User: Here are an 80-residue minibinder and its target, a putative archaeal adenylate kinase.

Target: MQIALTGTPGTGKTTVAHLLPYRVIDINALVREGLNFGTDPKRGCLEADMDGLAERLVEMDSDQISILEGHFSHHFAQWSIVLRLAPRKLESRLEERGYSPEKIRENLEAEALDVILVEAVEYCQRVDEIDATGRTPQEVADLVAKIIEGKLVMPPGQVDWLEEFFG

Starting design: SRLARILERELGRPFDKGSKEKAEWNKNRFLEMIKIFARKAGVDVSGITEDNPDMEALNYHIGTVKRFKDDNSPWLSKED

The predicted pose of the binder on its target:
């Protein structure tokens, strides 16, 4: 069974995934290793082979739980857990990652406008939402594990950054 | 509704997988955002509905979604 751990870049998906007692499938690594159509010259970004990823992930599926980690991993699972982070905290993380000011603003706007959350709701039969703001990576991982174990349900729509970011 | 038709035209059908509950949820989130932008611009939001959306705010939101998707999904940057 495959469960997506997704969220806007910089919300802590990778760190949280590696604290879980489950196999982690790194979607970005699969793309870099060959499931791409090369770099778009205008964007400078790799174009992911979405059909190839879907086929590969079916081949990798098993009776054991695997975490699909990536900011578009919710395209490939029926259950997503979406990490959220307050835009002010997200800004600091994206600066450390070396994003340009324009890319930082774009990602903060996307987080504030629920872009990943809305997309996860479109693609997945089940979506859970976790606000990582003010929580350690271990605290977030503990919540993820409880959700997966059926001990906790965190439906989408609990986080609202609109007034903080645009107000 | 007018909002729903514009969202379908510009962003595709967010509920192509057959759930009108998902479409309603998405529409309500877009409507909430439109009201926040209009209030910031000094517009009286009491008249903003799914059939009378503030078009400047809606176009800003649609543009933000399109830019993010063009730069991130299904794309992978060096920083990622």
């Amino acid at each position: 069974m495959q469960i997506a751990l997704t969220g806007t870049p910089g919300t802590g998906k990778t760190t949280v995934a590696h604290l879980l007692p489950y196999r982690v499938i790194d979607i970005n690594a699969l793309v870099r290793e060959g499931l791409n159509f090369g770099t778009d010259p205008k964007r400078g970004c790799l174009e992911a082979d979405m059909d190839g990823l879907a086929e590969r992930l079916v081949e990798m599926d098993s009776d054991q739980i695997s975490i699909l980690e990536g900011h578009f991993s919710h395209h490939f699972a029926q259950w997503s857990i979406v990490l959220r982070l307050a835009p002010r905290k997200l800004e600091s993380r994206l600066e450390e990652r070396g994003y340009s000011p324009e890319k930082i603003r774009e990602n903060l706007e996307a987080e504030a406008l629920d872009v990943i959350l809305v997309e996860a709701v479109e693609y997945c039969q089940r979506v859970d939402e976790i606000d990582a703001t003010g929580r350690t990576p271990q605290e977030v991982a503990d919540l993820v594990a409880k959700i997966i174990e059926g001990k906790l349900v965190m439906p989408p729509g609990q986080v609202d950054w609109l007034e903080e970011f645009f107000g | 509704s007018r909002l729903a038709r514009i969202l379908e035209r510009e962003l595709g059908r967010p509920f192509d997988k057959g759930s009108k509950e998902k479409a309603e949820w998405n529409k309500n989130r877009f409507l909430e955002m439109i009201k926040i932008f209009a209030r910031k611009a000094g517009v009286d939001v009491s008249g903003i509905t799914e059939d009378n959306p503030d078009m400047e705010a809606l176009n800003y939101h649609i543009g933000t979604v399109k830019r993010f998707k063009d730069d991130n999904s299904p794309w992978l940057s060096k920083e990622d």

How does the binder sit?

Expert: Its second helix lays Trp25, Met33 and Phe37 on a hydrophobic surface that includes target Leu113, Val121, Leu162 and Phe166. Its third helix sets Phe68 against target Pro9, Ala110 and Ile116, and its tail pairs with the backbone of target Leu46 and Ala48. All structures and outcomes here are computed, with no experiment behind them. Each trial is compared with the reference, the best design so far.

User: The first trial makes K40I and W75F. What happens?

Expert: Binder Lys40 grazes target Phe166, while Trp75 lies against target Asp40, Arg43 and Cys45 through Glu47. The pair is disfavored by the calculation. No reliable bound arrangement emerges, so contacts cannot explain the result or single out either change.

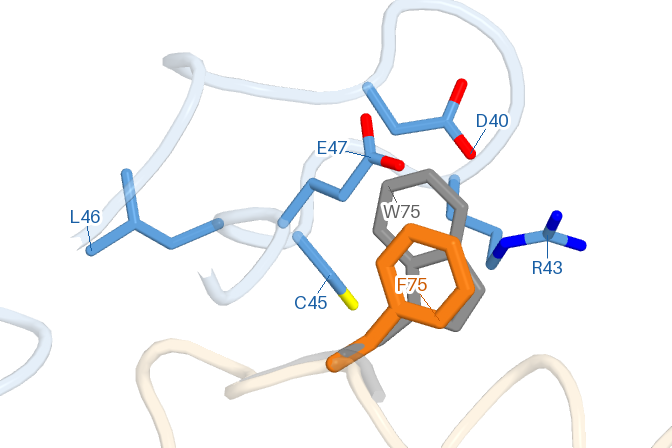
W75F beside target Asp40, Arg43 and Cys45, with the old side chain gray, the new one orange and target residues blue. Dashes in these pictures mark polar contacts in a single prediction; a bond that most other predictions lack is treated as absent in the text.

User: What about N26I?

Expert: Asn26, in the binder's second helix, touches target Val118 and hydrogen-bonds to Glu122. The calculation favors the change, making it the reference. Isoleucine contacts target Val118, Val121 and Glu122, and a branched hydrocarbon probably suits those valines better than a polar amide does.

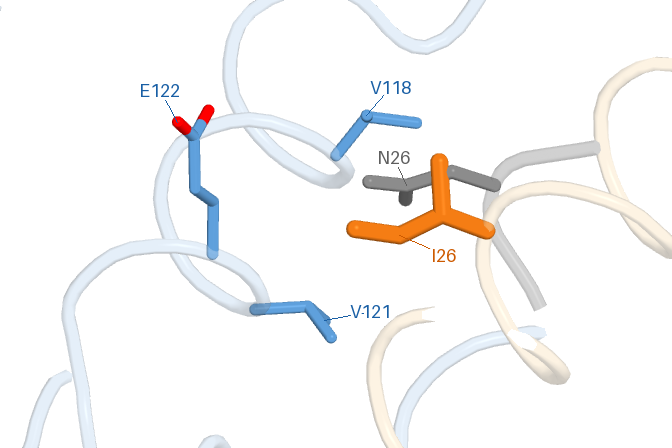
N26I with target Val118, Val121 and Glu122.

User: And D70E?

Expert: Asp70, in the binder's third helix, makes a backbone hydrogen bond to target Arg43. The result is about level, so the reference stays. Glutamate keeps that bond, which presumably depends little on side-chain length.

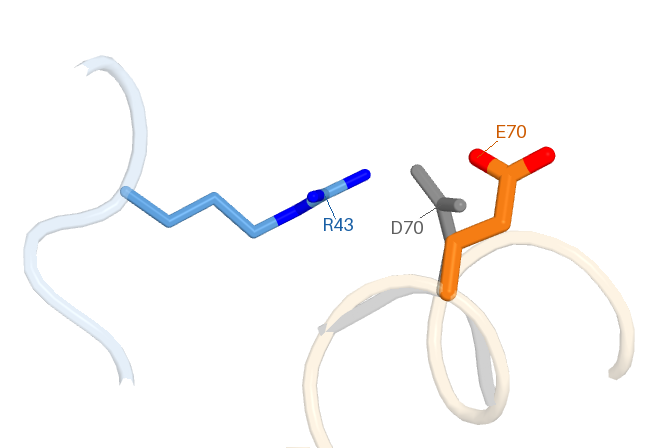
D70E with target Arg43.

User: How do K22Q and K40R fare together?

Expert: Both sit in the second helix. Binder Lys22 touches target Val121 and bonds to the backbone of Glu122 and Cys124. Binder Lys40 now forms a salt bridge with target Glu163 and touches Phe166 and Gly167. The calculation shows no preference, and both lysines stay. Glutamine bonds to the target backbone at Val121 and Cys124, and arginine at Phe166, apparently an even exchange of polar contacts.

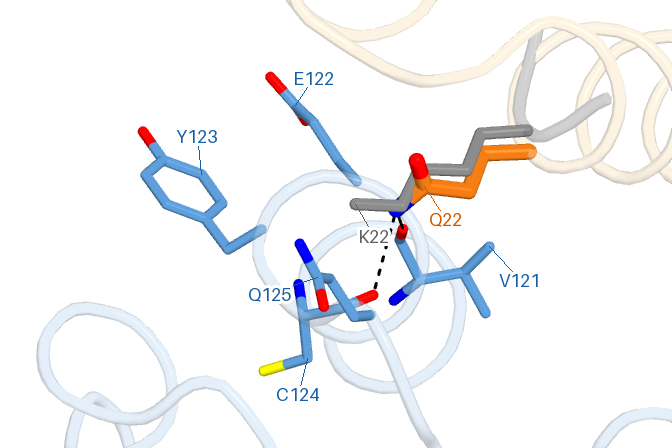
K22Q with target Val121 through Gln125.

User: What does P74G do?

Expert: Pro74, in the binder's tail, touches target Met50 and shares a backbone hydrogen bond with Ala48. Glycine is favored by the calculation and carried forward. The backbone bond survives without the Met50 contact, while binder Ser73, Leu76 and Glu79 gain contacts with target Glu119, Phe72 and Lys103, respectively. A freer backbone may let the tail settle better.

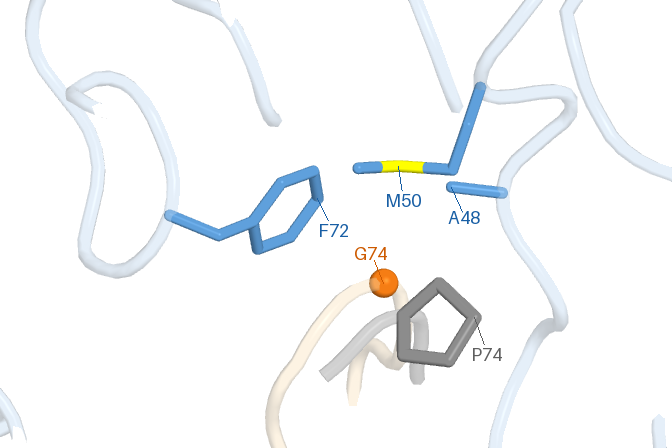
P74G with target Ala48, Met50 and Phe72.

User: And H61Y with D71H?

Expert: In the binder's third helix, His61 rests on target Leu113 and bonds to its backbone, while Asp71 pairs with target Arg43 but lies near the like-charged Glu106. This trial comes out about even, and neither change is kept. Tyrosine touches Leu113 without the bond, and the new histidine touches Arg43 and bonds to Glu106. Relieved repulsion may offset the lost bonds.

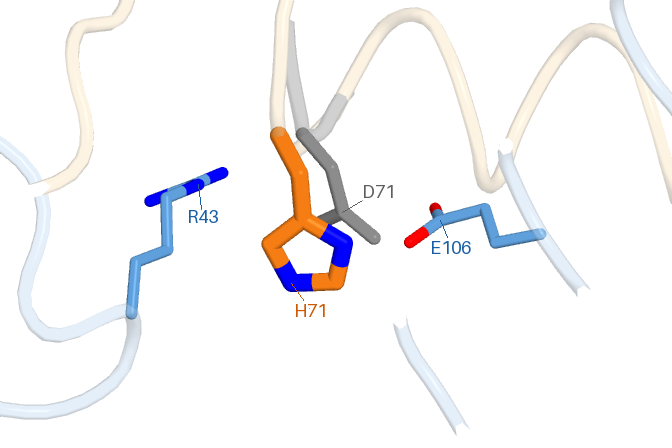
D71H with target Arg43 and Glu106.

User: What about I36F?

Expert: Ile36, in the binder's second helix, meets target Leu162 and Glu163. The calculation favors phenylalanine, which joins the reference. The ring keeps both contacts and reaches target Phe166. That aromatic packing seems to outweigh the loss of salt bridges from binder Arg39 and Lys40 to target Glu163.

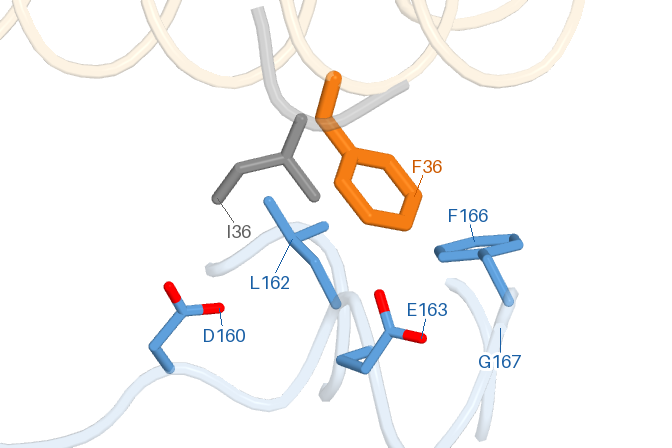
I36F with target Leu162, Glu163 and Phe166.

User: What comes of G18L plus W75R?

Expert: Gly18, in a binder loop, has no lasting target contact. Binder Trp75 covers the target patch around Cys45 and makes a backbone bond to His71. The pair is favored by the calculation, and both are kept. Leucine just brushes target Glu122, while arginine retains only the Cys45 and His71 contacts. Elsewhere, binder Phe68 gains a contact with target Pro9, and binder Asp80 a bond to target Arg32. The large ring appears dispensable, though neither change can be credited alone.

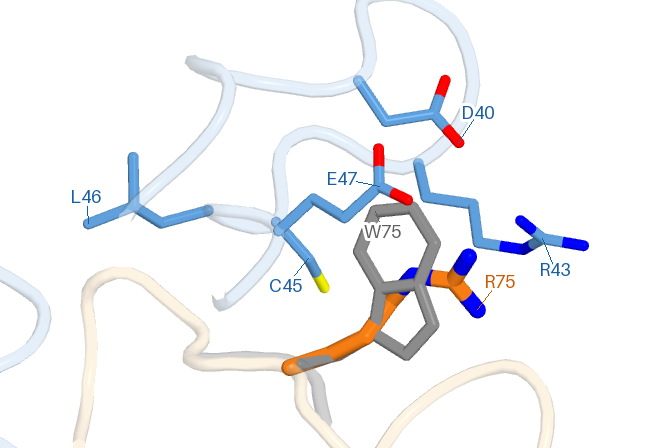
W75R with target Asp40, Arg43 and Cys45 through Glu47.

User: And G74Y?

Expert: Binder Gly74 contributes just its backbone bond to target Ala48. Tyrosine is disfavored by the calculation, so glycine stays. The bond persists, and the ring adds contacts with target Met50, Phe72 and His75. Since glycine outranks both proline and tyrosine, flexibility or small size probably matters more here than added packing.

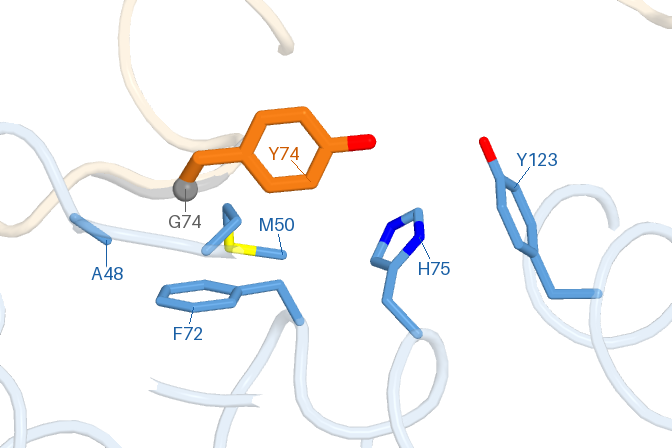
G74Y with target Ala48, Met50, Phe72 and His75.

User: How does T64W fare?

Expert: Thr64, in the binder's third helix, sits against target Glu109 and Leu113. The calculation disfavors this change, and it is dropped. Tryptophan touches the same residues, but binder Tyr60 loses target Glu109 and Phe166, and binder Val65 loses target Val115. The bulky ring likely displaces its neighbours.

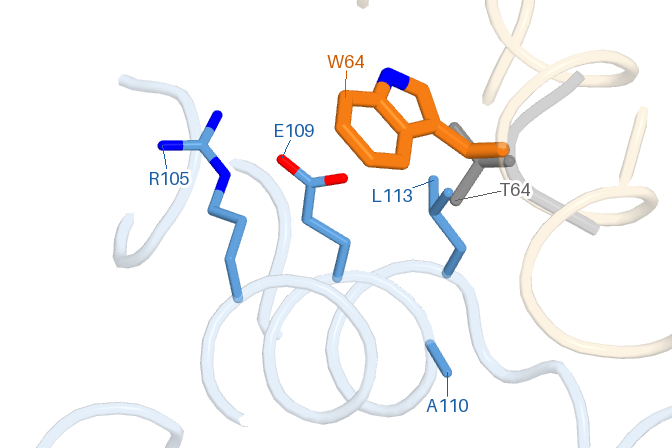
T64W with target Glu109, Ala110 and Leu113.

User: What about R13I with H61I?

Expert: Arg13, in a binder loop, forms a salt bridge with target Glu122, and binder His61 leans on target Leu113. Favored by the calculation, this pair becomes the reference. Binder Ile13 and Pro14 both pack against Glu122, whereas binder Ile61 hardly reaches Leu113. Binder Arg29 also gains a salt bridge with target Asp160. Better loop packing may contribute, but the trial does not separate the changes.

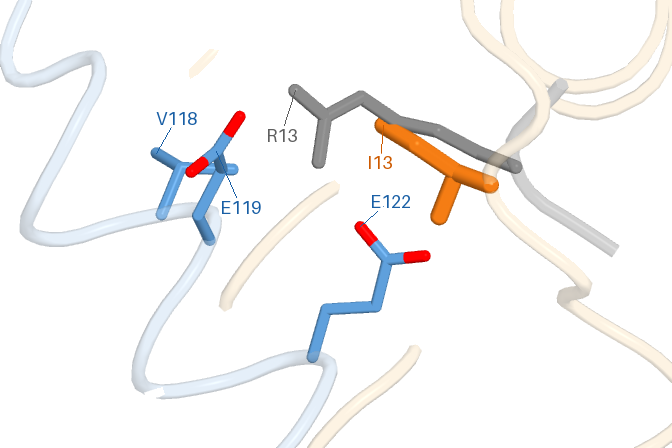
R13I with target Val118, Glu119 and Glu122.

User: And K69L?

Expert: Lys69, in the binder's third helix, lies along target Val115 and forms a salt bridge with Glu119. The calculation rates the two designs about equally, so lysine remains. Leucine touches both residues without the charge, suggesting that lysine's hydrocarbon stem does much of the work.

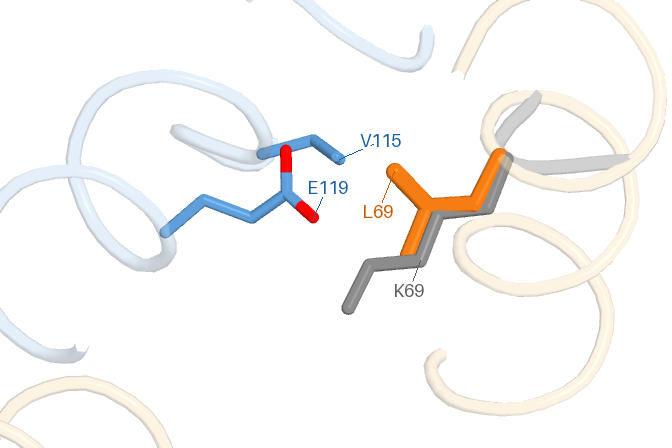
K69L with target Val115 and Glu119.

User: What happens with I13K and R75E?

Expert: Binder Ile13 touches target Glu122. Binder Arg75 touches target Cys45, makes a backbone bond to His71 and sits near the like-charged Arg43. The combination is disfavored by the calculation and set aside. Lysine forms a salt bridge with Glu122 and glutamate with Arg43, but the glutamate also approaches target Asp40 and loses the His71 bond, and binder Lys69 loses its packing. Those costs may exceed the value of the new bridges, with neither change isolated as the cause.

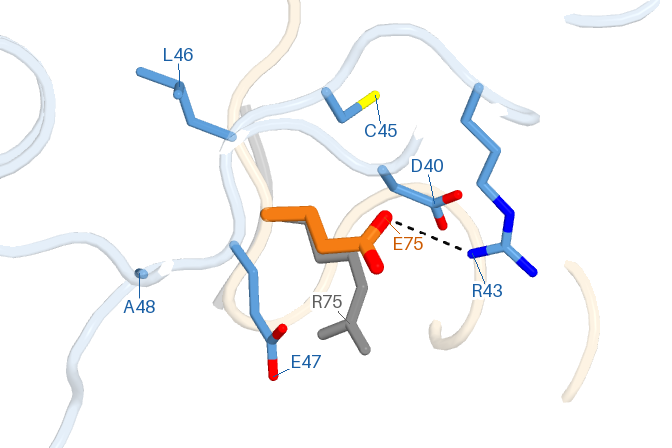
R75E with target Asp40, Arg43 and Cys45.

User: What does Y60W do?

Expert: Tyr60, in the binder's third helix, hydrogen-bonds to target Glu109 and touches Phe166. The outcome is essentially unchanged, and tyrosine stays. Tryptophan keeps only the Phe166 contact, so aromatic packing may matter more than the hydroxyl's bond.

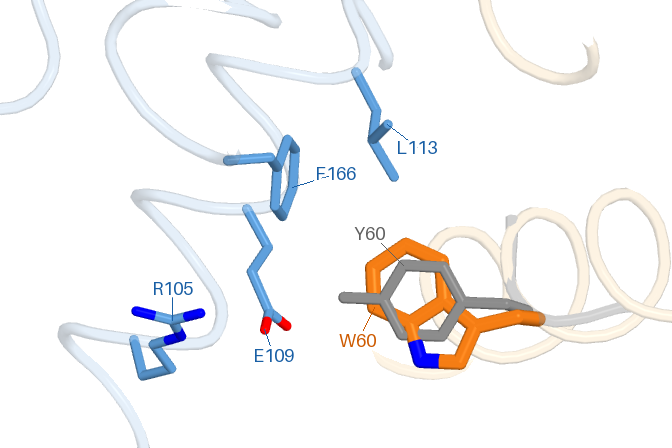
Y60W with target Glu109 and Phe166.

User: And F37W with D71Y?

Expert: Phe37, in the binder's second helix, spans target Leu113 and Phe166, while binder Asp71 pairs with target Arg43 beside Glu106. The calculation disfavors the pair, leaving the reference in place. Tryptophan keeps Phe166 but loses Leu113, and tyrosine touches Arg43 and Glu106 with no salt bridge. Either loss could be responsible.

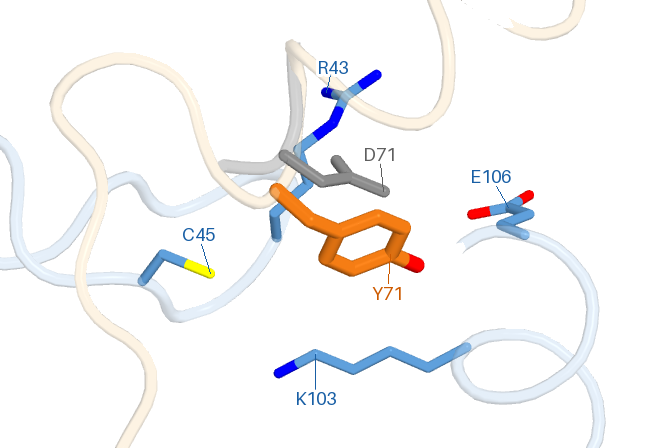
D71Y with target Arg43 and Glu106.

User: Which design is best overall?

Expert: The one carrying R13I, G18L, N26I, I36F, H61I, P74G and W75R, which the calculation favors over the start by a wide margin.

Its sequence: SRLARILERELGIPFDKLSKEKAEWIKNRFLEMIKFFARKAGVDVSGITEDNPDMEALNYIIGTVKRFKDDNSGRLSKED

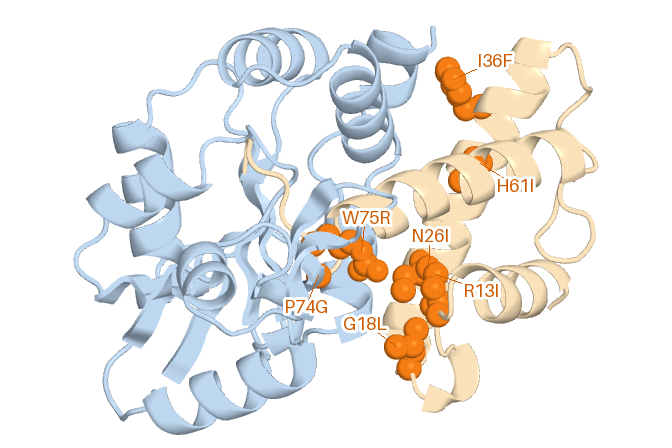
The whole final complex, with the target pale blue, the binder pale orange and side chains that differ from the start as orange spheres.

User: What does this target want from a binder?

Expert: The predictions favor a hydrophobic face on the second helix. Binder Trp25 and Ile26 cover target Val118 and Val121, while binder Met33, Phe36 and Phe37 cover target Leu113, Leu162 and Phe166. On the third helix, they favor compact threonine over tryptophan at binder position 64, and accept either tested aromatic at 60 and lysine or leucine at 69. Binder Phe68 packs broadly, and binder Arg29 and Arg67 meet acidic target residues, though no trial changes these three.

In the tail, the predictions favor glycine at 74, with backbone pairing to target Leu46 and Ala48. Aliphatic residues at binder positions 13, 18 and 61 and arginine at 75 are supported only by paired changes.

They argue against bulky rings at binder positions 64 and 74, and against the pairs K40I with W75F, I13K with R75E, and F37W with D71Y. An added contact or salt bridge does not by itself improve predicted binding, especially when neighbouring residues lose their packing.